User: The target is the acyl-CoA thioester hydrolase YbgC: MREAPARPAVHSLPVRVYYEDTDAGGVLYHASHVRFFERGRTEFLRSAGILQSELNAAPAAERVLFVVRRMTIDYLKPAFLDDLLSVETVVREITGTRVSMGQTLLRGDMPLATAEVLVVAIGADLRPVRVPDAIAARLSAPQHGQD

The starting minibinder is: GLTLQTEIFRDKDPNGEPDAMIEANIWSPDDPKKERRLFIKVEGIKSKELADAIADALEDIAGNEDSLEEAAEKAREALKKLGVKGKVEVRILN

A model of the two together, with the target as the first chain:
């Protein structure tokens, strides 16, 4: 039996489009994409053992928060009420205070939107700080999807 | 320096020309509740290169200014220098 090359697992979060996410015509609101991508990033961090509420509650000297500096969203195709979508998230690069992430919103295998997200680590004083090594290691570890 | 968040929204319409819109918010790191913020919205951006240039200029301004009023002035100057032809809003919100 010939073993095929392994493909890295990509973190994926299922999201159903509800009425609250759509305009009167049942088409997904522009702003709903941003919220779906945010949920995808949150669950990606959770799968890597990073709970943002715990980072937020840390003593000030240890506190590190992640904030979006820049988000570029390409809208490719519309989504509609009752669609079952998935948000895929990958880390592209970690440099200094910055984490670059790529995200895709899909219906099945069809990409509906993509996002390039630049995230910055900030301290309790809300100024940029170096991404801690332990966090960088968790973000760089292979991801096998959600639990 | 000032804190910046920029969102670039691009429409990949297969039947038309690409169109982008930028929304950016700039605020003082000393004002974490963003009670005062500089809001910038640019519509009708027809190239990826222009959208990226605008975002880069705003990052430079936020990094080099401490005053929202001076950042707003610099943003208007940068948008004019970049030749932005679409609809532009540059406003300080309270």
């Amino acid at each position: 039996m010939r073993e095929a090359p392994a493909r890295p697992a990509v973190h994926s979060l299922p999201v159903r489009v509800y009425y609250e996410d759509t305009d009167a015509g049942g088409v997904l609101y522009h702003a709903s994409h941003v919220r779906f991508f945010e949920r995808g990033r949150t669950e990606f961090l959770r799968s890597a053992g990073i709970l943002q509420s715990e980072l937020n509650a840390a003593p000030a000297a240890e506190r590190v928060l992640f904030v979006v500096r820049r988000m570029t969203i390409d809208y490719l195709k519309p989504a509609f009420l009752d669609d079952l979508l998935s948000v895929e998230t990958v880390v592209r690069e970690i440099t200094g205070t910055r984490v670059s992430m790529g995200q895709t919103l899909l219906r099945g295998d069809m990409p509906l939107a993509t996002a390039e997200v630049l995230v910055v680590a900030i301290g309790a004083d809300l100024r940029p700080v170096r991404v801690p090594d332990a966090i960088a290691a968790r973000l760089s570890a292979p991801q096998h999807g959600q639990d | 320096g000032l804190t910046l968040q920029t969102e670039i929204f691009r429409d990949k319409d297969p039947n038309g020309e690409p169109d982008a819109m930028i929304e950016a918010n700039i605020w003082s790191p000393d004002d974490p509740k963003k009670e005062r913020r500089l809001f910038i919205k640019v519509e009708g951006i027809k190239s990826k290169e222009l959208a990226d240039a605008i975002a880069d200029a705003l990052e430079d301004i936020a990094g080099n200014e401490d005053s929202l009023e001076e950042a707003a002035e610099k943003a208007r100057e940068a948008l004019k220098k970049l030749g932005v032809k679409g609809k532009v809003e540059v406003r300080i919100l309270n």

Model: All structures and binding effects discussed here are computed predictions, not measurements.

User: Binder Q5, in the first strand, grazes target V68 and R69. Could you say whether Q to F at position 5 is favourable for binding?

Model: No, it is predicted to be unfavourable. F5 rests against target V68, R69 and M71, so the added contact does not explain the decline. The starting design remains the parent sequence.

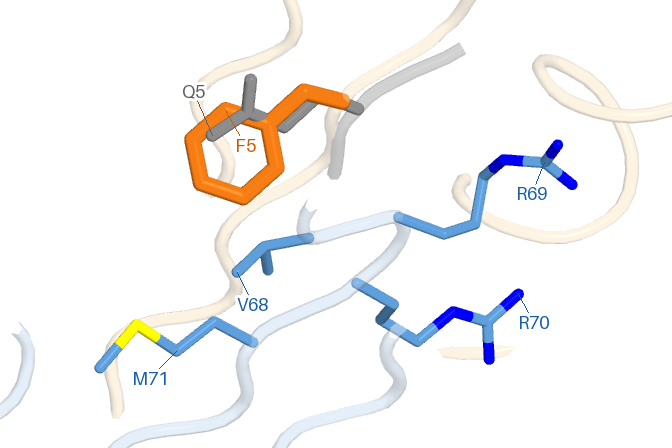
Q to F at position 5 beside target V68, R69, R70 and M71, with the old side chain gray, the new one orange and target residues blue. Dashes in these pictures mark polar contacts in a single prediction; the text goes by what most predictions agree on, which may be fewer bonds.

User: Binder D11, in the same strand, brushes target Y75. Should I expect D to Q at position 11 to boost binding?

Model: Yes, a boost is predicted, and this variant becomes the parent sequence. Q11 still only brushes Y75. Binder E59 gains a salt bridge to target R69, while binder K12 loses its contacts with target D74, Y75 and L76. Removing a negative charge near target D74 may help, but the contacts give no clear explanation.

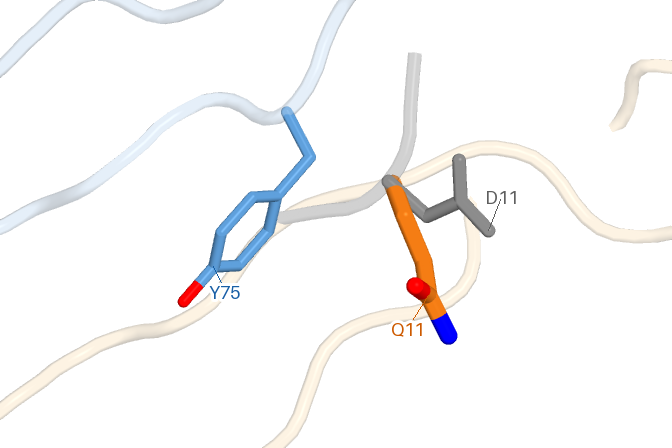
D to Q at position 11, with target Y75.

User: Binder R10 lies against target T72 and D74, forms a salt bridge with D74, and makes backbone hydrogen bonds with I73 and Y75. What verdict would you give R to E at position 10?

Model: Strongly unfavourable; predicted binding drops sharply, so R10 stays. The variant cannot be placed reliably on the target. The charge reversal probably turns attraction to D74 into repulsion.

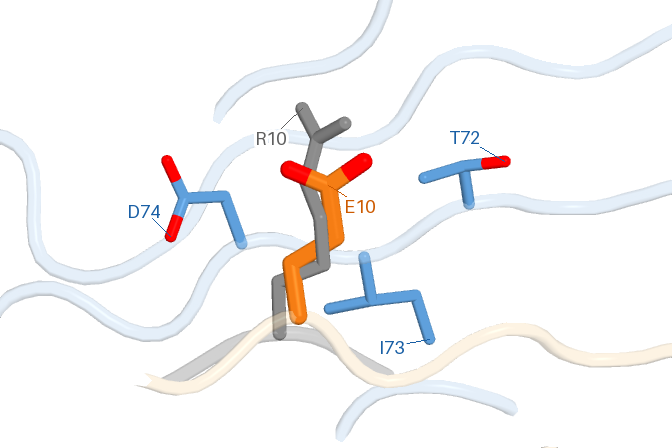
R to E at position 10, with target T72, I73 and D74.

User: Binder L4, early in the first strand, just reaches target R69. Which direction does binding move with L to H at position 4?

Model: Nowhere; predicted binding stays about flat, and L4 is retained. H4 leans on R69 and adds a hydrogen bond involving the backbone, apparently for little net benefit.

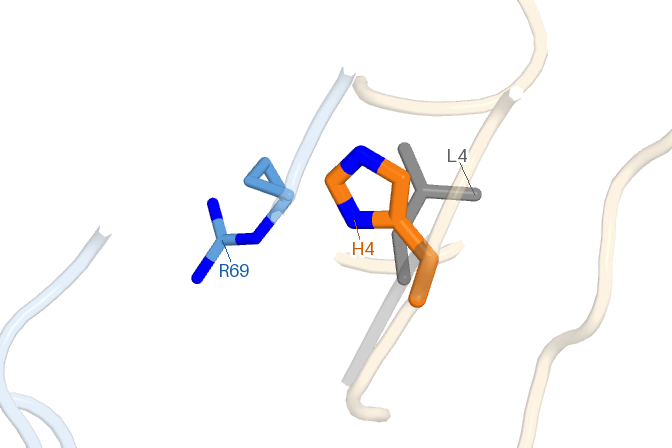
L to H at position 4, with target R69.

User: Binder Q5 grazes target V68 and R69, and binder loop residue P32 grazes target L126. Assess whether Q to D at position 5 with P to V at position 32 is likely to gain or lose affinity.

Model: It is predicted to lose affinity, so neither substitution is kept. D5 holds the same light contacts without forming a salt bridge to R69, and V32 has no lasting target contact. Either could be responsible.

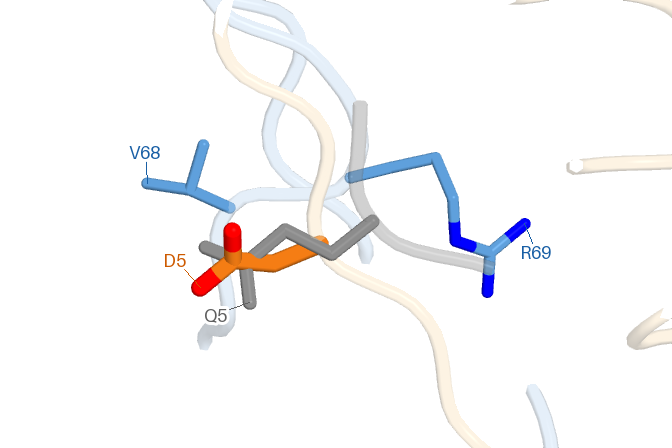
Q to D at position 5, with target V68 and R69.

User: Binder F9, in the first strand, sits against target V34, I73 and Y75. Is F to V at position 9 a favourable change?

Model: No, the prediction is unfavourable, and F9 stays. V9 contacts target H30 and Y75 but no longer V34 or I73. A small, branched side chain may cover this surface less well than a flat ring.

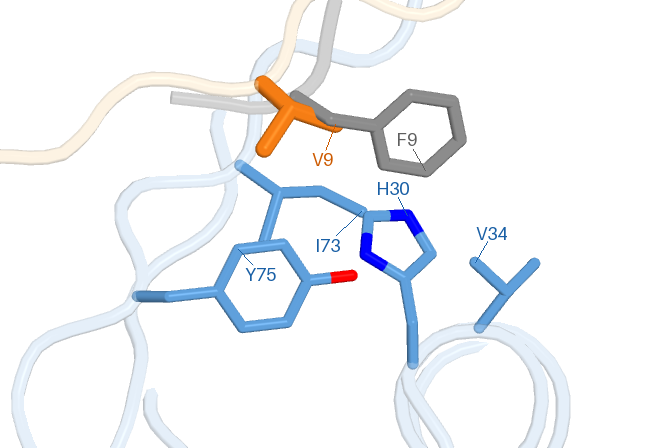
F to V at position 9, with target H30, V34, I73 and Y75.

User: Binder P29, in a loop, rests on target R127. Should I expect P to Q at position 29 to boost binding?

Model: No, expect essentially no change; the parent sequence keeps P29. Q29 leaves R127 and only skims target L126, suggesting that the proline's contact contributes little.

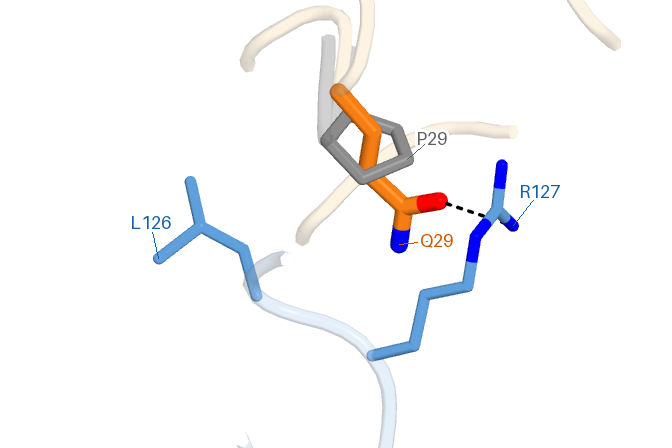
P to Q at position 29, with target L126 and R127.

User: Binder I8 touches target T72 and pairs its backbone with M71 and I73. Binder E59, in the first helix, forms salt bridges with target R69 and R70. What is your verdict on I to E at position 8 with E to D at position 59?

Model: Very unfavourable; computed binding falls steeply, and both are discarded. E8 preserves the strand contacts, but D59 bridges only to R69, and binder D56 also loses its bridge to R70. The shorter acid may lack reach, or a charge at position 8 may be costly to bury; this variant cannot separate the two.

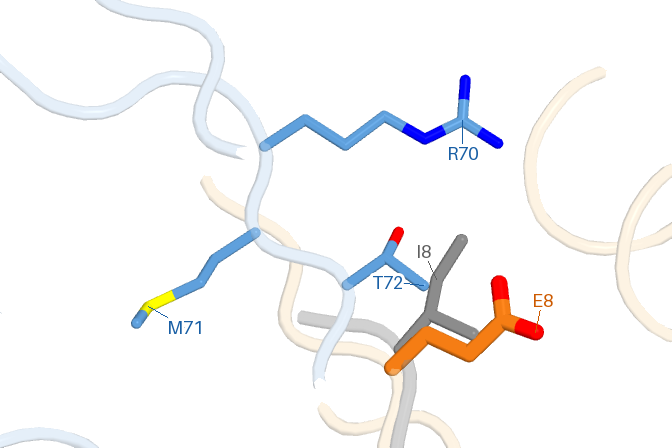
I to E at position 8, with target R70, M71 and T72.

User: Binder R10 contacts target T72 through Y75, including the D74 salt bridge, and binder P29 meets target R127. Which way does binding move with R to E at position 10 plus P to S at position 29?

Model: Far downward in the prediction, so neither is kept. No dependable bound arrangement emerges. The charge reversal does similar damage alone and is probably sufficient to explain this.

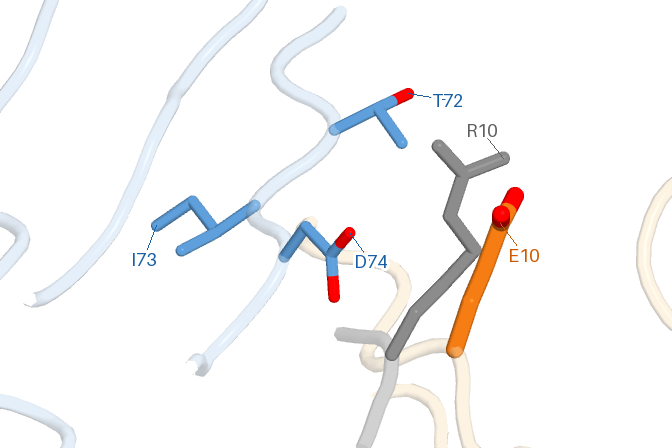
R to E at position 10, shown with target T72, I73 and D74.

User: Binder L4 just reaches target R69, while binder G63, in the first helix, has no stable target contact. Is L to I at position 4 with G to D at position 63 likely to gain or lose affinity?

Model: It is predicted to gain affinity, and both substitutions enter the parent sequence. I4 lightly touches target V68 and R69, and D63 takes over the R69 salt bridge from binder E59. That pairing may help, as may replacing a flexible helix glycine or adding a strand-favouring isoleucine. Neither substitution can be credited alone.

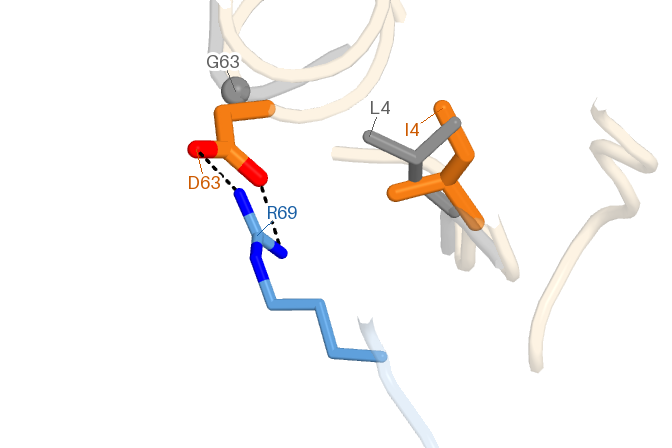
L to I at position 4 and G to D at position 63, with target R69.

User: Binder F9 now nestles against target H30, V34, I73 and Y75. Could you say whether F to Y at position 9 is favourable?

Model: It is predicted to be neutral, so F9 remains. Y9 keeps I73 and Y75 but loses H30 and V34, which suggests those two target helix contacts are dispensable while a ring is present.

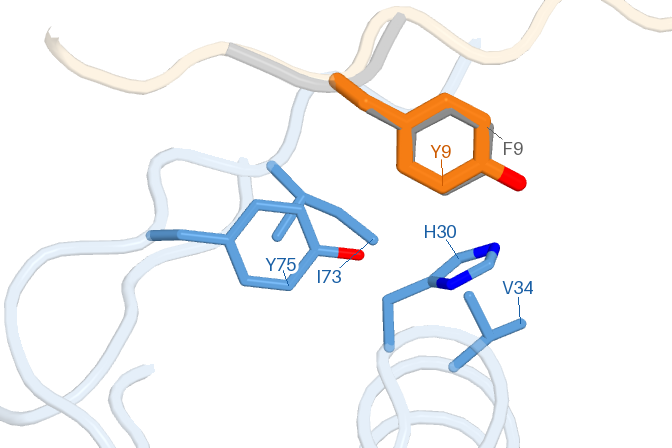
F to Y at position 9, with target H30, V34, I73 and Y75.

User: Binder A55, in the first helix, makes slight contact with target R70. Should I expect a boost from A to D at position 55?

Model: No, expect a large decline; A55 stays. D55 forms a salt bridge with R70, and binder E59 regains one with target R69. However, binder I8 loses contact with R70, and binder P29 and D30 lose target R127. A larger, charged residue here may disturb the fit at a cost that outweighs the new bridges.

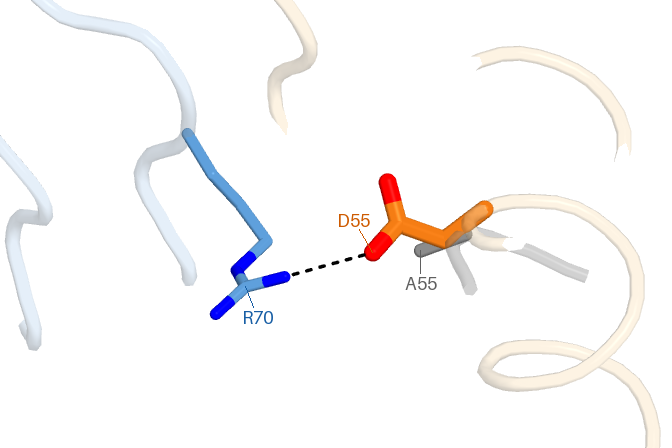
A to D at position 55, with target R70.

User: Binder P29 now lies against target L126 and R127. What verdict would you give P to A at position 29?

Model: Neutral; modelled binding is about flat, and the parent sequence is unchanged. A29 only skims L126, and binder D30 loses its salt bridge to R127. Again, this loop's contacts appear secondary.

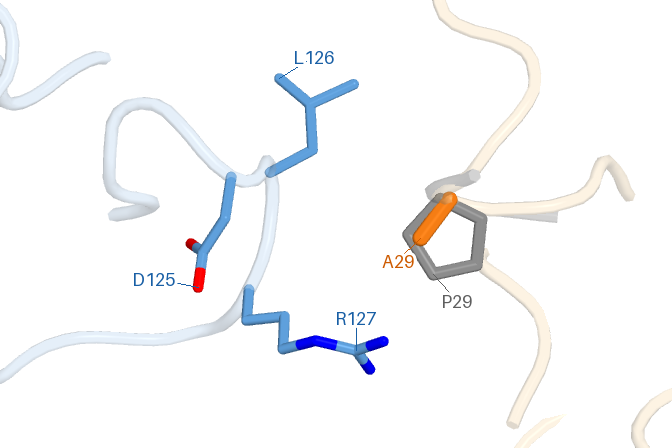
P to A at position 29, with target D125, L126 and R127.

User: Binder F9 still contacts target H30, V34, I73 and Y75. Which direction does binding move with F to H at position 9?

Model: Upward, by the prediction, and H9 joins the parent sequence. Its contacts narrow to Y75, which it both rests against and hydrogen bonds to. Histidine may suit this site by combining a flat ring, which valine lacks, with a polar bond that neither phenylalanine nor tyrosine makes here.

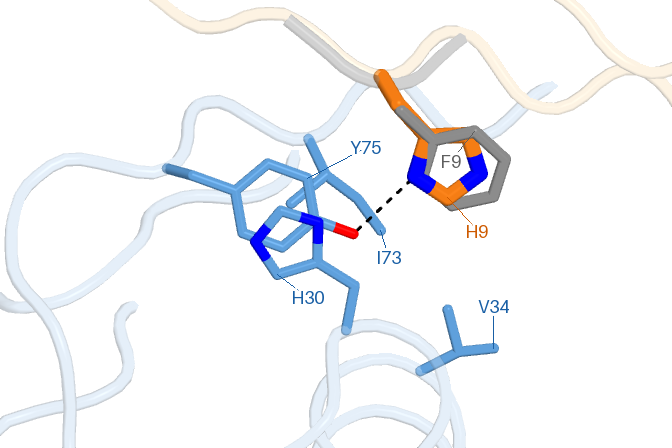
F to H at position 9, with target H30, V34, I73 and Y75.

User: Binder E59 touches target R69 and forms a salt bridge with R70, while binder D63 bridges to R69. Assess E to F at position 59 with D to I at position 63.

Model: This variant is expected to lose affinity and is not kept. F59 still lies against R69, but I63 makes no persistent contact and both bridges disappear. Hydrophobic side chains probably serve these arginines less well than acids, though each substitution's share is unknown.

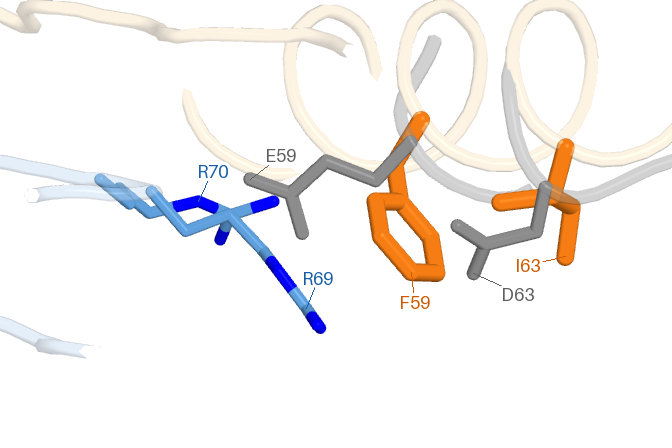
E to F at position 59 and D to I at position 63, with target R69 and R70.

User: Which design is best overall?

Model: The one carrying I4, H9, Q11 and D63, which is predicted to bind far better than the start, with a confidently modelled interface: GLTIQTEIHRQKDPNGEPDAMIEANIWSPDDPKKERRLFIKVEGIKSKELADAIADALEDIADNEDSLEEAAEKAREALKKLGVKGKVEVRILN

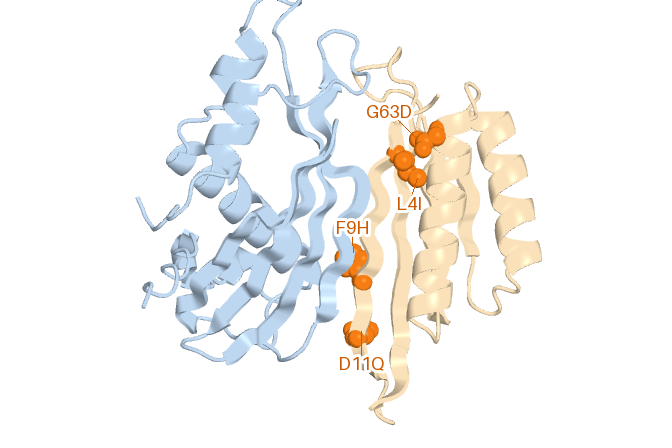
The final complex, with the target pale blue, the binder pale orange and side chains that differ from the start as orange spheres.

User: What does this target want from a binder?

Model: The predictions favour a binder strand whose T6, I8 and R10 make backbone hydrogen bonds along target R69 to Y75. They favour arginine at binder position 10 for target D74, and a ring at 9, preferably histidine, for target Y75. Glutamine fares best at binder position 5, where it hydrogen bonds to the target V68 backbone in the final design, and it beats aspartate at 11. On the binder helix, acids at 56, 59 and 63 pair with target R69 and R70. Binder positions 4 and 29 appear more tolerant.

The predictions argue against glutamate at binder position 10, aspartate at 55, valine at 9 and phenylalanine at 5. They also disfavour making both 59 and 63 hydrophobic, or combining an acid at 8 with a shorter acid at 59. An added contact, even a salt bridge, does not by itself mean better predicted binding.